The target is a DUF177 domain-containing protein from the Bacteroidota/Chlorobiota group, and the binder is a 77-residue minibinder built from four helices.

Target sequence: MVPLGRMLTIDITSLSTGIHHVEFAPSASQADLDPTTFSDVQVDAELQYHRDRILVKMHATATAELTCDRTLQPYDEALEGQYNVLFGPPSMVGQEGDEFEEVRPLDASDREIDLTDMVRDTLLLAIPQRRIAPGAEDEPIEREFGGTDDADEDDSAPVDPRWSALEELKDDE

Starting binder sequence: NYFTEILKRLSPSSLFRQLKNYRRYFKEYKENGGIDVEEMFEFFREFRERLASYSGRSRSARKEFEEAWKEFKEFLQ

Computed backbone of the complex, before any changes:
């Protein structure tokens, strides 16, 4: 039985200098994701170990059951994302580089690195802002409005985005 | 709403990651029709709300937020 929240850790105490490849096929719960929504989680990580730092290049995929914004029916969305993180000395935290997006502290006494939160968040961030089932954008509009002759008569003409932005900021500033 | 619930799950580093992504790609996002302005405002609201609750790290994070918010407002123009 694999403990929850520890499936996505890598033992680094015997890691040699060089390039290593690690694959995970965790359950959604093991990746700290809702199992009623997420399935088929796959994680590929390339670790480049040199001296006191480990560059992790991570790629994750999953399936998420979402609700289509147009049809309001459930559909499956294929999610994919990548994230590169350097585990390195604390003095490097906050630095940027060409091959990594974040530096996390790595202490000489650390025995493992944990990828759970970056995998979870990479997949969460892969969820599209507009959730449209495949084919729903290309379907005739009458299928979306076809149950009645009045397509929703209340045209919610969007409030001018500029006004909404200014009103929100003004209240806070 | 669904996007707001996702934002509440994200780690602080992931919120900063997404903020940097938005700053890098504002023009590309808007021109390609992939950005939802309402969700962008929800993102900035959630980011600011979480900063207000974290006392020990708020100064540099507030500066990053203010720069990104200024860039977003310019992007909308």
């Amino acid at each position: 039985m694999v403990p929850l929240g520890r499936m996505l850790t890598i033992d680094i105490t015997s890691l040699s200098t060089g390039i290593h490849h690690v694959e995970f096929a965790p359950s959604a719960s093991q990746a700290d994701l809702d199992p009623t929504t997420f399935s088929d989680v796959q994680v590929d990580a390339e670790l480049q170990y040199h001296r006191d730092r480990i560059l992790v290049k991570m790629h994750a995929t999953a399936t998420a059951e979402l609700t289509c914004d147009r049809t309001l029916q459930p559909y499956d969305e294929a999610l994919e994302g990548q994230y590169n993180v350097l585990f390195g000395p604390p003095s490097m935290v906050g630095q940027e580089g060409d091959e990594f997006e974040e530096v996390r502290p790595l202490d000489a006494s650390d025995r493992e690195i944990d990828l759970t939160d970056m995998v979870r968040d990479t997949l969460l961030l892969a969820i599209p802002q507009r959730r449209i089932a495949p084919g729903a954008e290309d379907e005739p509009i009458e299928r979306e409005f076809g149950g009645t002759d009045d397509a929703d008569e209340d045209d919610s003409a969007p409030v001018d985005p500029r006004w909404s932005a200014l009103e929100e900021l003004k209240d806070d500033e | 709403n669904y996007f707001t619930e996702i934002l509440k799950r994200l780690s602080p580093s992931s919120l900063f990651r997404q903020l940097k992504n938005y700053r890098r790609y504002f023009k590309e996002y808007k021109e390609n029709g992939g950005i939802d302005v309402e969700e962008m405002f929800e993102f900035f609201r959630e980011f600011r709300e979480r900063l207000a609750s974290y006392s020990g790290r708020s100064r540099s994070a507030r500066k990053e937020f203010e720069e990104a918010w200024k860039e977003f407002k310019e992007f909308l123009q």

The site centers on a target helix carrying D121, L124 and L125, followed by a loop running from I127 to R131. Beside them lie strand residues Q82, Y83, E102 and R104 and the acidic pair E96 and E101. A later target helix offers R162, W163, L166 and L169. In the starting pose, binder Y2 and I6 on helix 1 packed near target I127, while L10, in the loop after that helix, sat against target D121, L124 and L125. Binder S11 and S14 hydrogen-bonded to target D121. Structures and outcomes alike were computed, and nothing here has been confirmed by experiment.

The first step combined L10R, R17V and W69I. With these engineered into the binder, the target was predicted to find it a much looser partner, so the starting design stayed the incumbent. Binder L10 had packed on target D121, L124 and L125. R17, on helix 2, had packed on target Y83, T122 and L125, with side-chain hydrogen bonds to T122 and the backbone of Q82. W69, on helix 4, had no steady contact. The variant could not be placed reliably, so its new contacts are unknown. One plausible reason is that L10R set a charged side chain against two target leucines, but the three mutations were not separated.

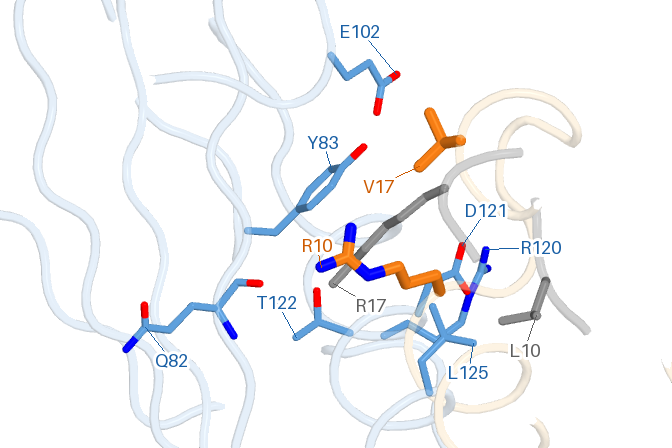
Binder mutations R17V and L10R, with the variant laid onto the earlier pose, near target Q82, Y83, E102, R120, D121, T122 and L125; old side chains are gray, new ones orange and target residues blue. Only one of the repeated predictions is pictured each time, with dashes for its possible hydrogen bonds; only those that persist from model to model count as bonds in the text.

Next came the variant Y2F, S13Y and F41R; its predicted affinity was far lower than the incumbent's, and none of the three was kept. Binder Y2 had packed on target I127 and R131, S13 had only grazed E102 and R104 from its loop, and F41 on helix 3 had touched nothing steadily. Again the model gave no dependable placement. The earlier contacts do not explain so large a drop, nor do they show which mutation caused it.

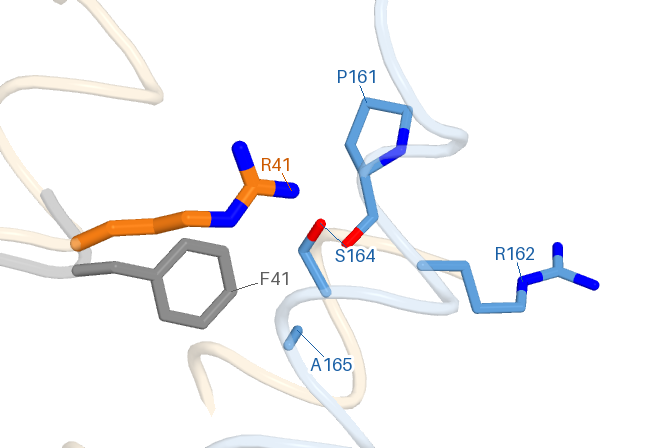
Binder mutation F41R, with the variant laid onto the earlier pose, near target P161, R162, S164 and A165.

N32R and S60R were then set against the incumbent, and the predicted advantage went to the variant, so both were carried forward. Neither N32, near the end of helix 2, nor S60, on helix 4, had held a steady contact. R32 still had none, while R60 came just within reach of target E96. The pose shifted: binder Y25 now packed on target Q129 and Y29 on R130, though K20 lost its salt bridge with E96. Placing a positive charge near acidic E96 may have helped, but the shift makes credit hard to assign.

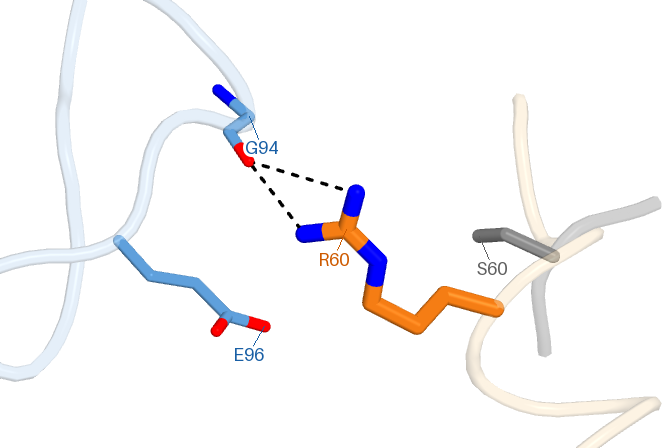
Binder mutation S60R, with the old binder laid onto the new pose, near target G94 and E96.

Applied to that new incumbent, Y25Q and R48K together were predicted to disfavor binding, and the incumbent stood. On helix 2, Q25 lost the packing that Y25 had made on target Q129. On helix 3, R48 had packed on target L169 and paired with D172; K48 instead hydrogen-bonded to the backbone of E168, L169 and D171 and packed on L169 and K170. The shifted pose restored the K20 salt bridge with target E96 but lost Y29's packing on R130 and W69's on W163. Replacing a largely nonpolar ring at 25 with a polar side chain may have contributed.

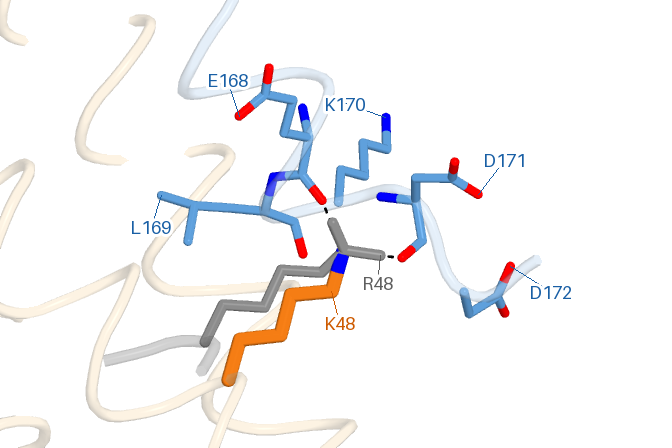
Binder mutation R48K near target E168, L169, K170, D171 and D172.

The next variant, R9I with R17G, was built from the same incumbent. Toward the target it was predicted to be neither clearly stronger nor weaker, and it was not adopted. On helix 1, I9 kept R9's packing on target L124 and added a backbone hydrogen bond to R120. G17 gave up R17's packing on target Y83 and its hydrogen bond to T122, and only brushed L125. In the shifted pose, binder Y2 hydrogen-bonded to the backbone of L124, S13 to E102, and N21 to the backbone of L125. These gains may have offset what R17 lost.

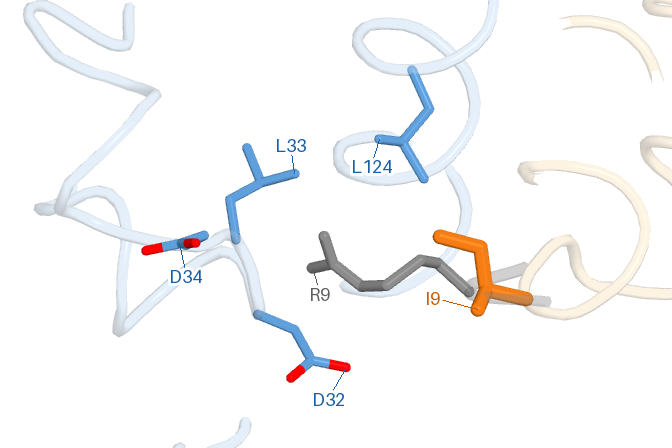
Binder mutation R9I near target D32, L33, D34 and L124.

With R9Y, Y25K and R48M engineered in, the target was predicted to find the binder a far looser partner, and the incumbent remained. Y9 lost R9's packing on target L124 and merely grazed R120. K25 made no steady contact where Y25 had packed on Q129. M48 packed on target L166, L169 and K170 but could not keep R48's salt bridge with D172. F72 gained packing on target W163, while Y29 lost R130. Lysine's charge may have suited position 25 poorly, though the three changes cannot be told apart.

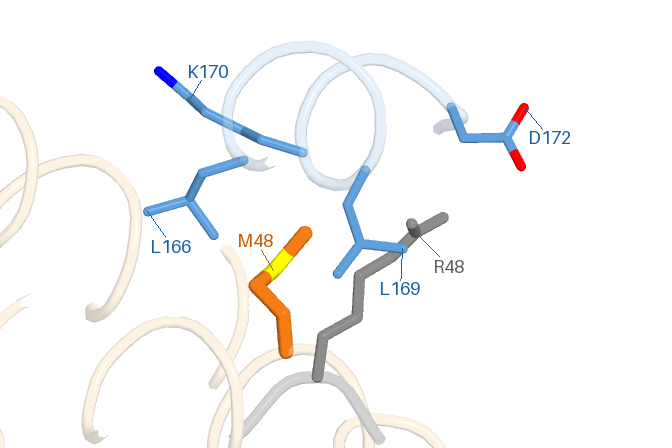
Binder mutation R48M near target L166, L169, K170 and D172.

The step after that tried Y25I, G34E and R57N on the binder; predicted affinity increased relative to the incumbent, and all three were carried forward. I25 kept the packing on target Q129. G34, in the loop between helices 2 and 3, had only skimmed R130, E144 and F145, whereas E34 formed a salt bridge with R130. N57, in a later loop, barely met target G94. As the pose moved, binder Y29 packed on and hydrogen-bonded to Q129, though R32 now lay near the like-charged R130. The opposite charges of E34 and target R130 offer a likely, unisolated, source of the gain.

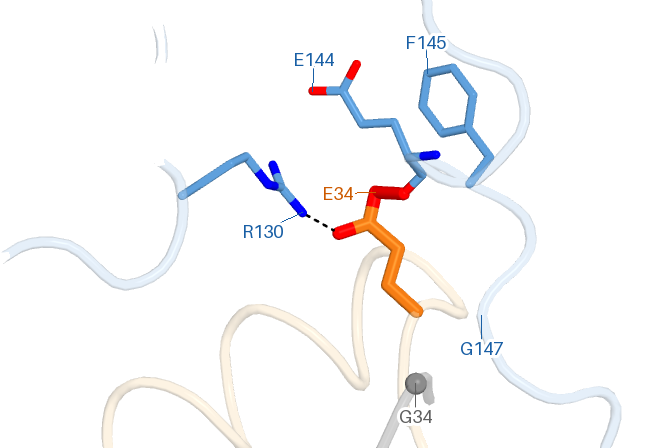
Binder mutation G34E near target R130, E144, F145 and G147.

I35H and N57I were next compared with this incumbent, and the predicted advantage lay heavily with the incumbent, which was retained. Neither H35, in the loop before helix 3, nor I57 made a steady contact; N57 had at most brushed target G94. The visible change was elsewhere: binder Y2 lost its hydrogen bond to the backbone of I127 and its packing on P128 and Q129, and packed on R131 instead. That loss may be part of the answer, but the contacts do not show how the mutations caused it.

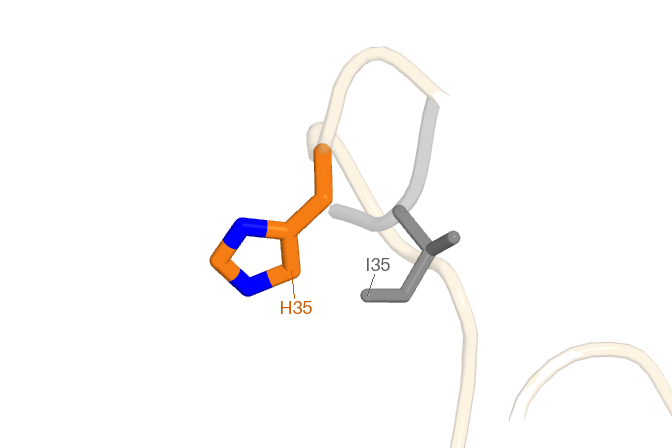
Binder mutation I35H, with the old binder laid onto the new pose and no target residue close enough to be drawn.

Applied to the incumbent, R17L and I25K were predicted to disfavor binding strongly, and neither was kept. R17 had packed on target Y83, T122 and L125 and hydrogen-bonded to T122; I25 had packed on Q129. No trustworthy arrangement emerged for the variant, so the replacements' contacts cannot be described. Lysine put a charge where a nonpolar side chain had been, which may have hurt, but R17L could also be responsible.

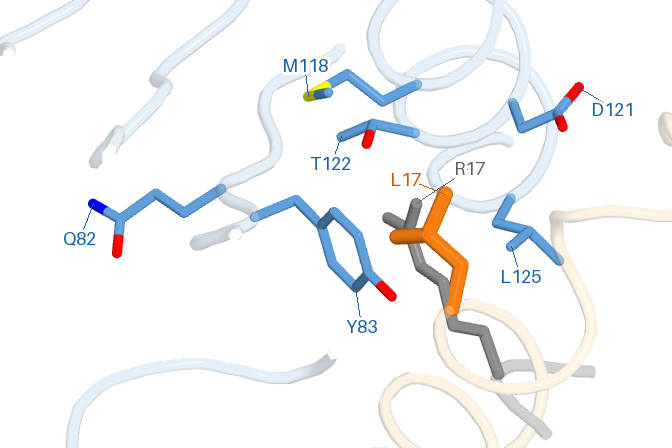
Binder mutation R17L near target Q82, Y83, M118, D121, T122 and L125.

A variant with I6L, S13Y and Y29N was built from the incumbent. Toward the target it was predicted to be the stronger binder, and all three mutations were carried forward. On helix 1, L6 packed on target L124, where I6 had only grazed L124 and L125. Y13 traded S13's hydrogen bond to target R104 for packing on E102 and R104. N29 kept Y29's hydrogen bond to Q129 but not its packing, and binder R32 now packed on R130. Fuller nonpolar contact from L6 may have helped, though the mutations arrived together.

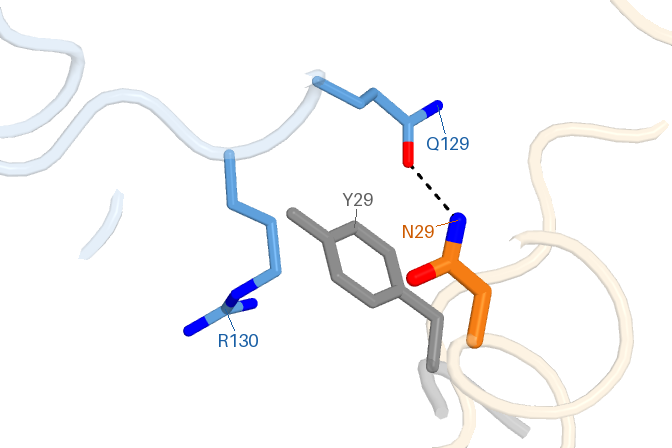
Binder mutation Y29N near target Q129 and R130.

With Y2F, R9K and F41R engineered into this incumbent, the target was predicted to find it a looser partner, and the incumbent stayed. F2 kept Y2's packing on target I127, P128 and Q129 but lost the hydrogen bond to the backbone of I127. K9 still packed on L124 and gained a backbone hydrogen bond to R120. F41 had packed on target R162, W163 and L166; R41 only skimmed W163, and binder E38 lost its salt bridge with R162. Bringing a positive side chain toward target R162 is a reasonable explanation.

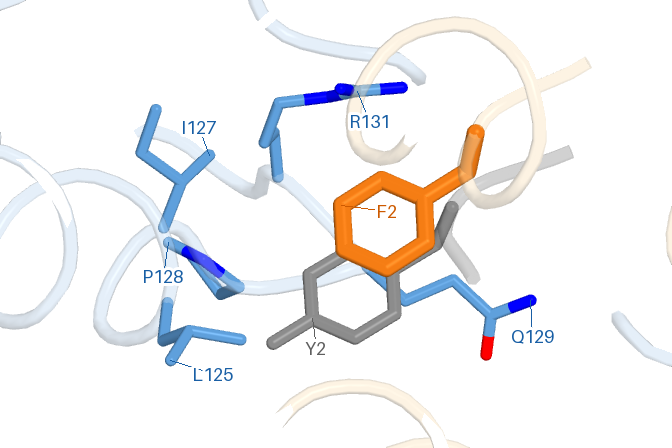
Binder mutation Y2F near target L125, I127, P128, Q129 and R131.

R9V and L10I followed on the binder; predicted affinity roughly matched the incumbent's, and the pair was left out. V9 packed on target L124, as R9 had, and added a backbone hydrogen bond to R120. I10 kept L10's packing on D121, L124 and L125. Binder R48 gained a hydrogen bond to the backbone of A165, while I25 lost its packing on Q129. The near-tie fits the similar size and nonpolar character of leucine and isoleucine at position 10.

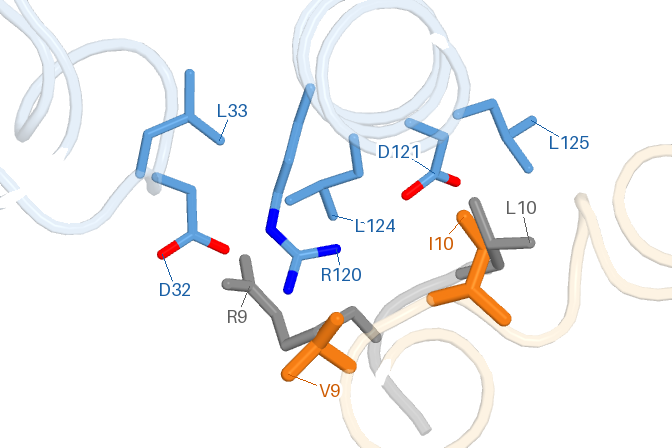
Binder mutations L10I and R9V near target D32, L33, R120, D121, L124 and L125.

Y2F, I25Y and K73L were then weighed against the incumbent, and the predicted advantage was the incumbent's by a wide margin. F2 held target I127 and Q129 but lost P128 and the hydrogen bond to the backbone of I127. Y25 still packed on Q129. On helix 4, L73 lost K73's packing on W163. Binder N29 and R32 lost their contacts with Q129 and R130, and R60 its hydrogen bond to the backbone of E101. The loss of several polar contacts may have contributed, but no single mutation can be blamed.

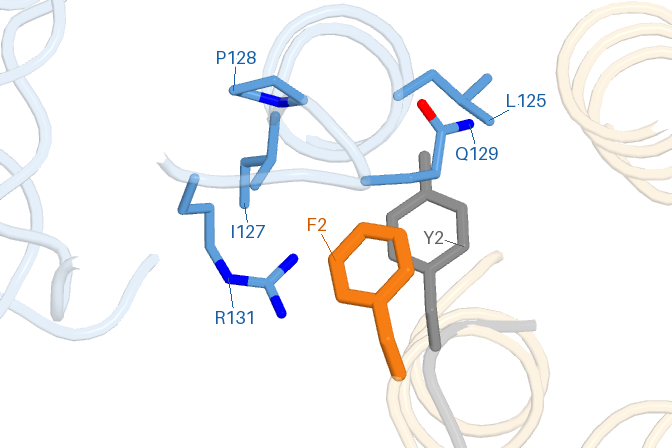
Binder mutation Y2F, from the step with I25Y and K73L, near target L125, I127, P128, Q129 and R131.

Applied to the incumbent, Y2F, Y13S and K73I were predicted to be close to binding-neutral, and the incumbent was kept. F2 retained packing on target I127, P128 and Q129 without Y2's hydrogen bond. S13 only brushed E102, R104 and D117 where Y13 had packed on the first two, and I73 lost W163. Because the aromatic ring at position 2 kept its packing, losing the tyrosine's hydroxyl may have cost little.

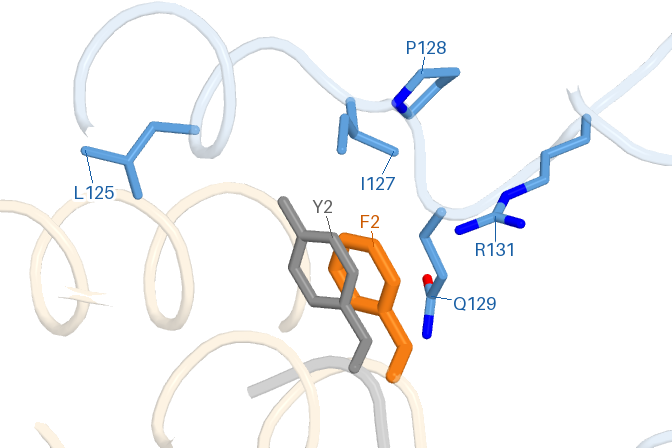
Binder mutation Y2F, from the step with Y13S and K73I, near target L125, I127, P128, Q129 and R131.

The variant with Y2M, V37L and R45K was built from the incumbent. Toward the target it was predicted to be much the weaker binder, and it was dropped. M2 packed only on target Q129, losing I127, P128 and the hydrogen bond to the I127 backbone. On helix 3, V37's slight touch on D160 became an equally slight one on R162, and K45 lost R45's faint contacts with R162 and L166. W69 gained packing on K170. The missing aromatic ring at position 2 is the likeliest cause, though not an isolated one.

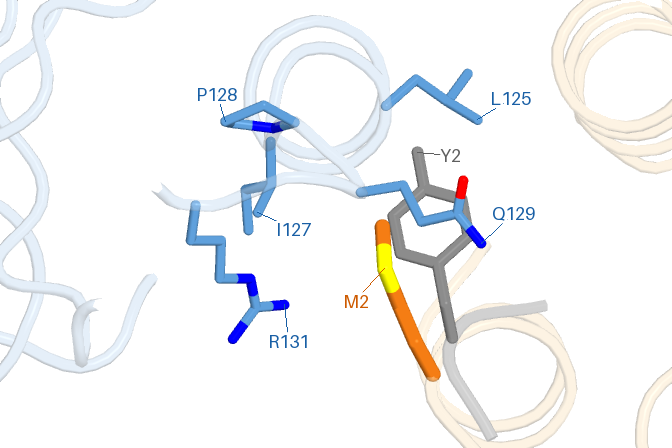
Binder mutation Y2M near target L125, I127, P128, Q129 and R131.

With L10Y, D36E and R60N engineered in, the target was predicted to find the binder a far looser partner, and the incumbent was unchanged. L10 had packed on target D121, L124 and L125; D36, in the loop before helix 3, had only brushed R143. R60 had packed on and formed a salt bridge with E96, and hydrogen-bonded to the backbone of E101. The variant's pose was too uncertain to read. Uncharged asparagine could not replace R60's salt bridge, but the bulkier Y10 may equally have been at fault.

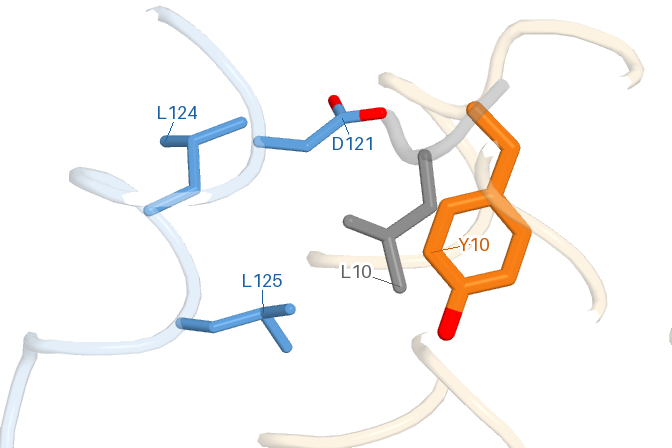
Binder mutation L10Y near target D121, L124 and L125.

The overall best was therefore the incumbent formed when I6L, S13Y and Y29N joined N32R, S60R, Y25I, G34E and R57N. It was predicted to bind far better than the starting design.

Final binder sequence: NYFTELLKRLSPYSLFRQLKNYRRIFKENKERGEIDVEEMFEFFREFRERLASYSGNSRRARKEFEEAWKEFKEFLQ

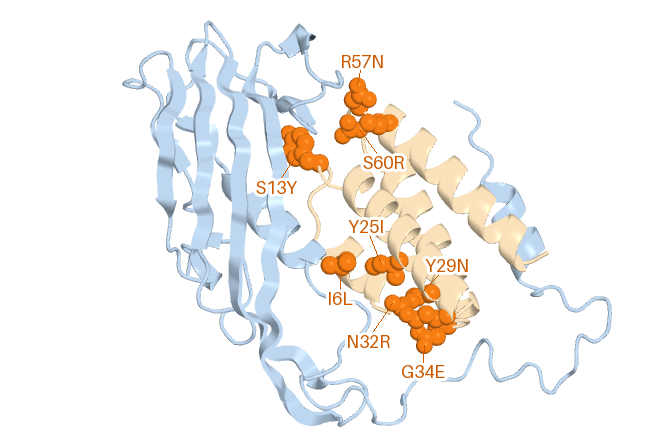
The whole final complex, with the target pale blue, the binder pale orange and the side chains that differ from the start shown as orange spheres.

For this target, the predictions favor a compact nonpolar side chain at binder position 10, against target L124 and L125. Leucine and isoleucine were both tolerated, while arginine and tyrosine appeared only in much weaker combinations. Position 2 favors an aromatic ring over target I127, P128 and Q129: phenylalanine was tolerated in one combination, but methionine's combination fared far worse. Position 25 favors isoleucine against Q129. Glutamine and lysine there came with losses, and so did a return to tyrosine, although tyrosine had served earlier incumbents.

Charge should answer charge. Arginine at 60 suits target E96 and E101, and glutamate at 34 suits R130, though neither gain was isolated. Near target R162, W163 and L166, position 41 favors phenylalanine; arginine there lost twice, each time alongside Y2F and another mutation.

Other positions call for more caution. At 9, isoleucine and valine were tolerated, whereas lysine and tyrosine came only in weaker combinations. At 17, arginine makes good contacts, yet glycine was tolerated alongside R9I, while valine and leucine appeared in large losses. Serine and tyrosine both seem usable at 13. Binder S11 and S14, which meet target D121, were never varied, so keeping them is prudent rather than proven. Above all, the predictions advise against placing charge on the leucine patch, positive charge beside R162, or a nonaromatic side chain at position 2.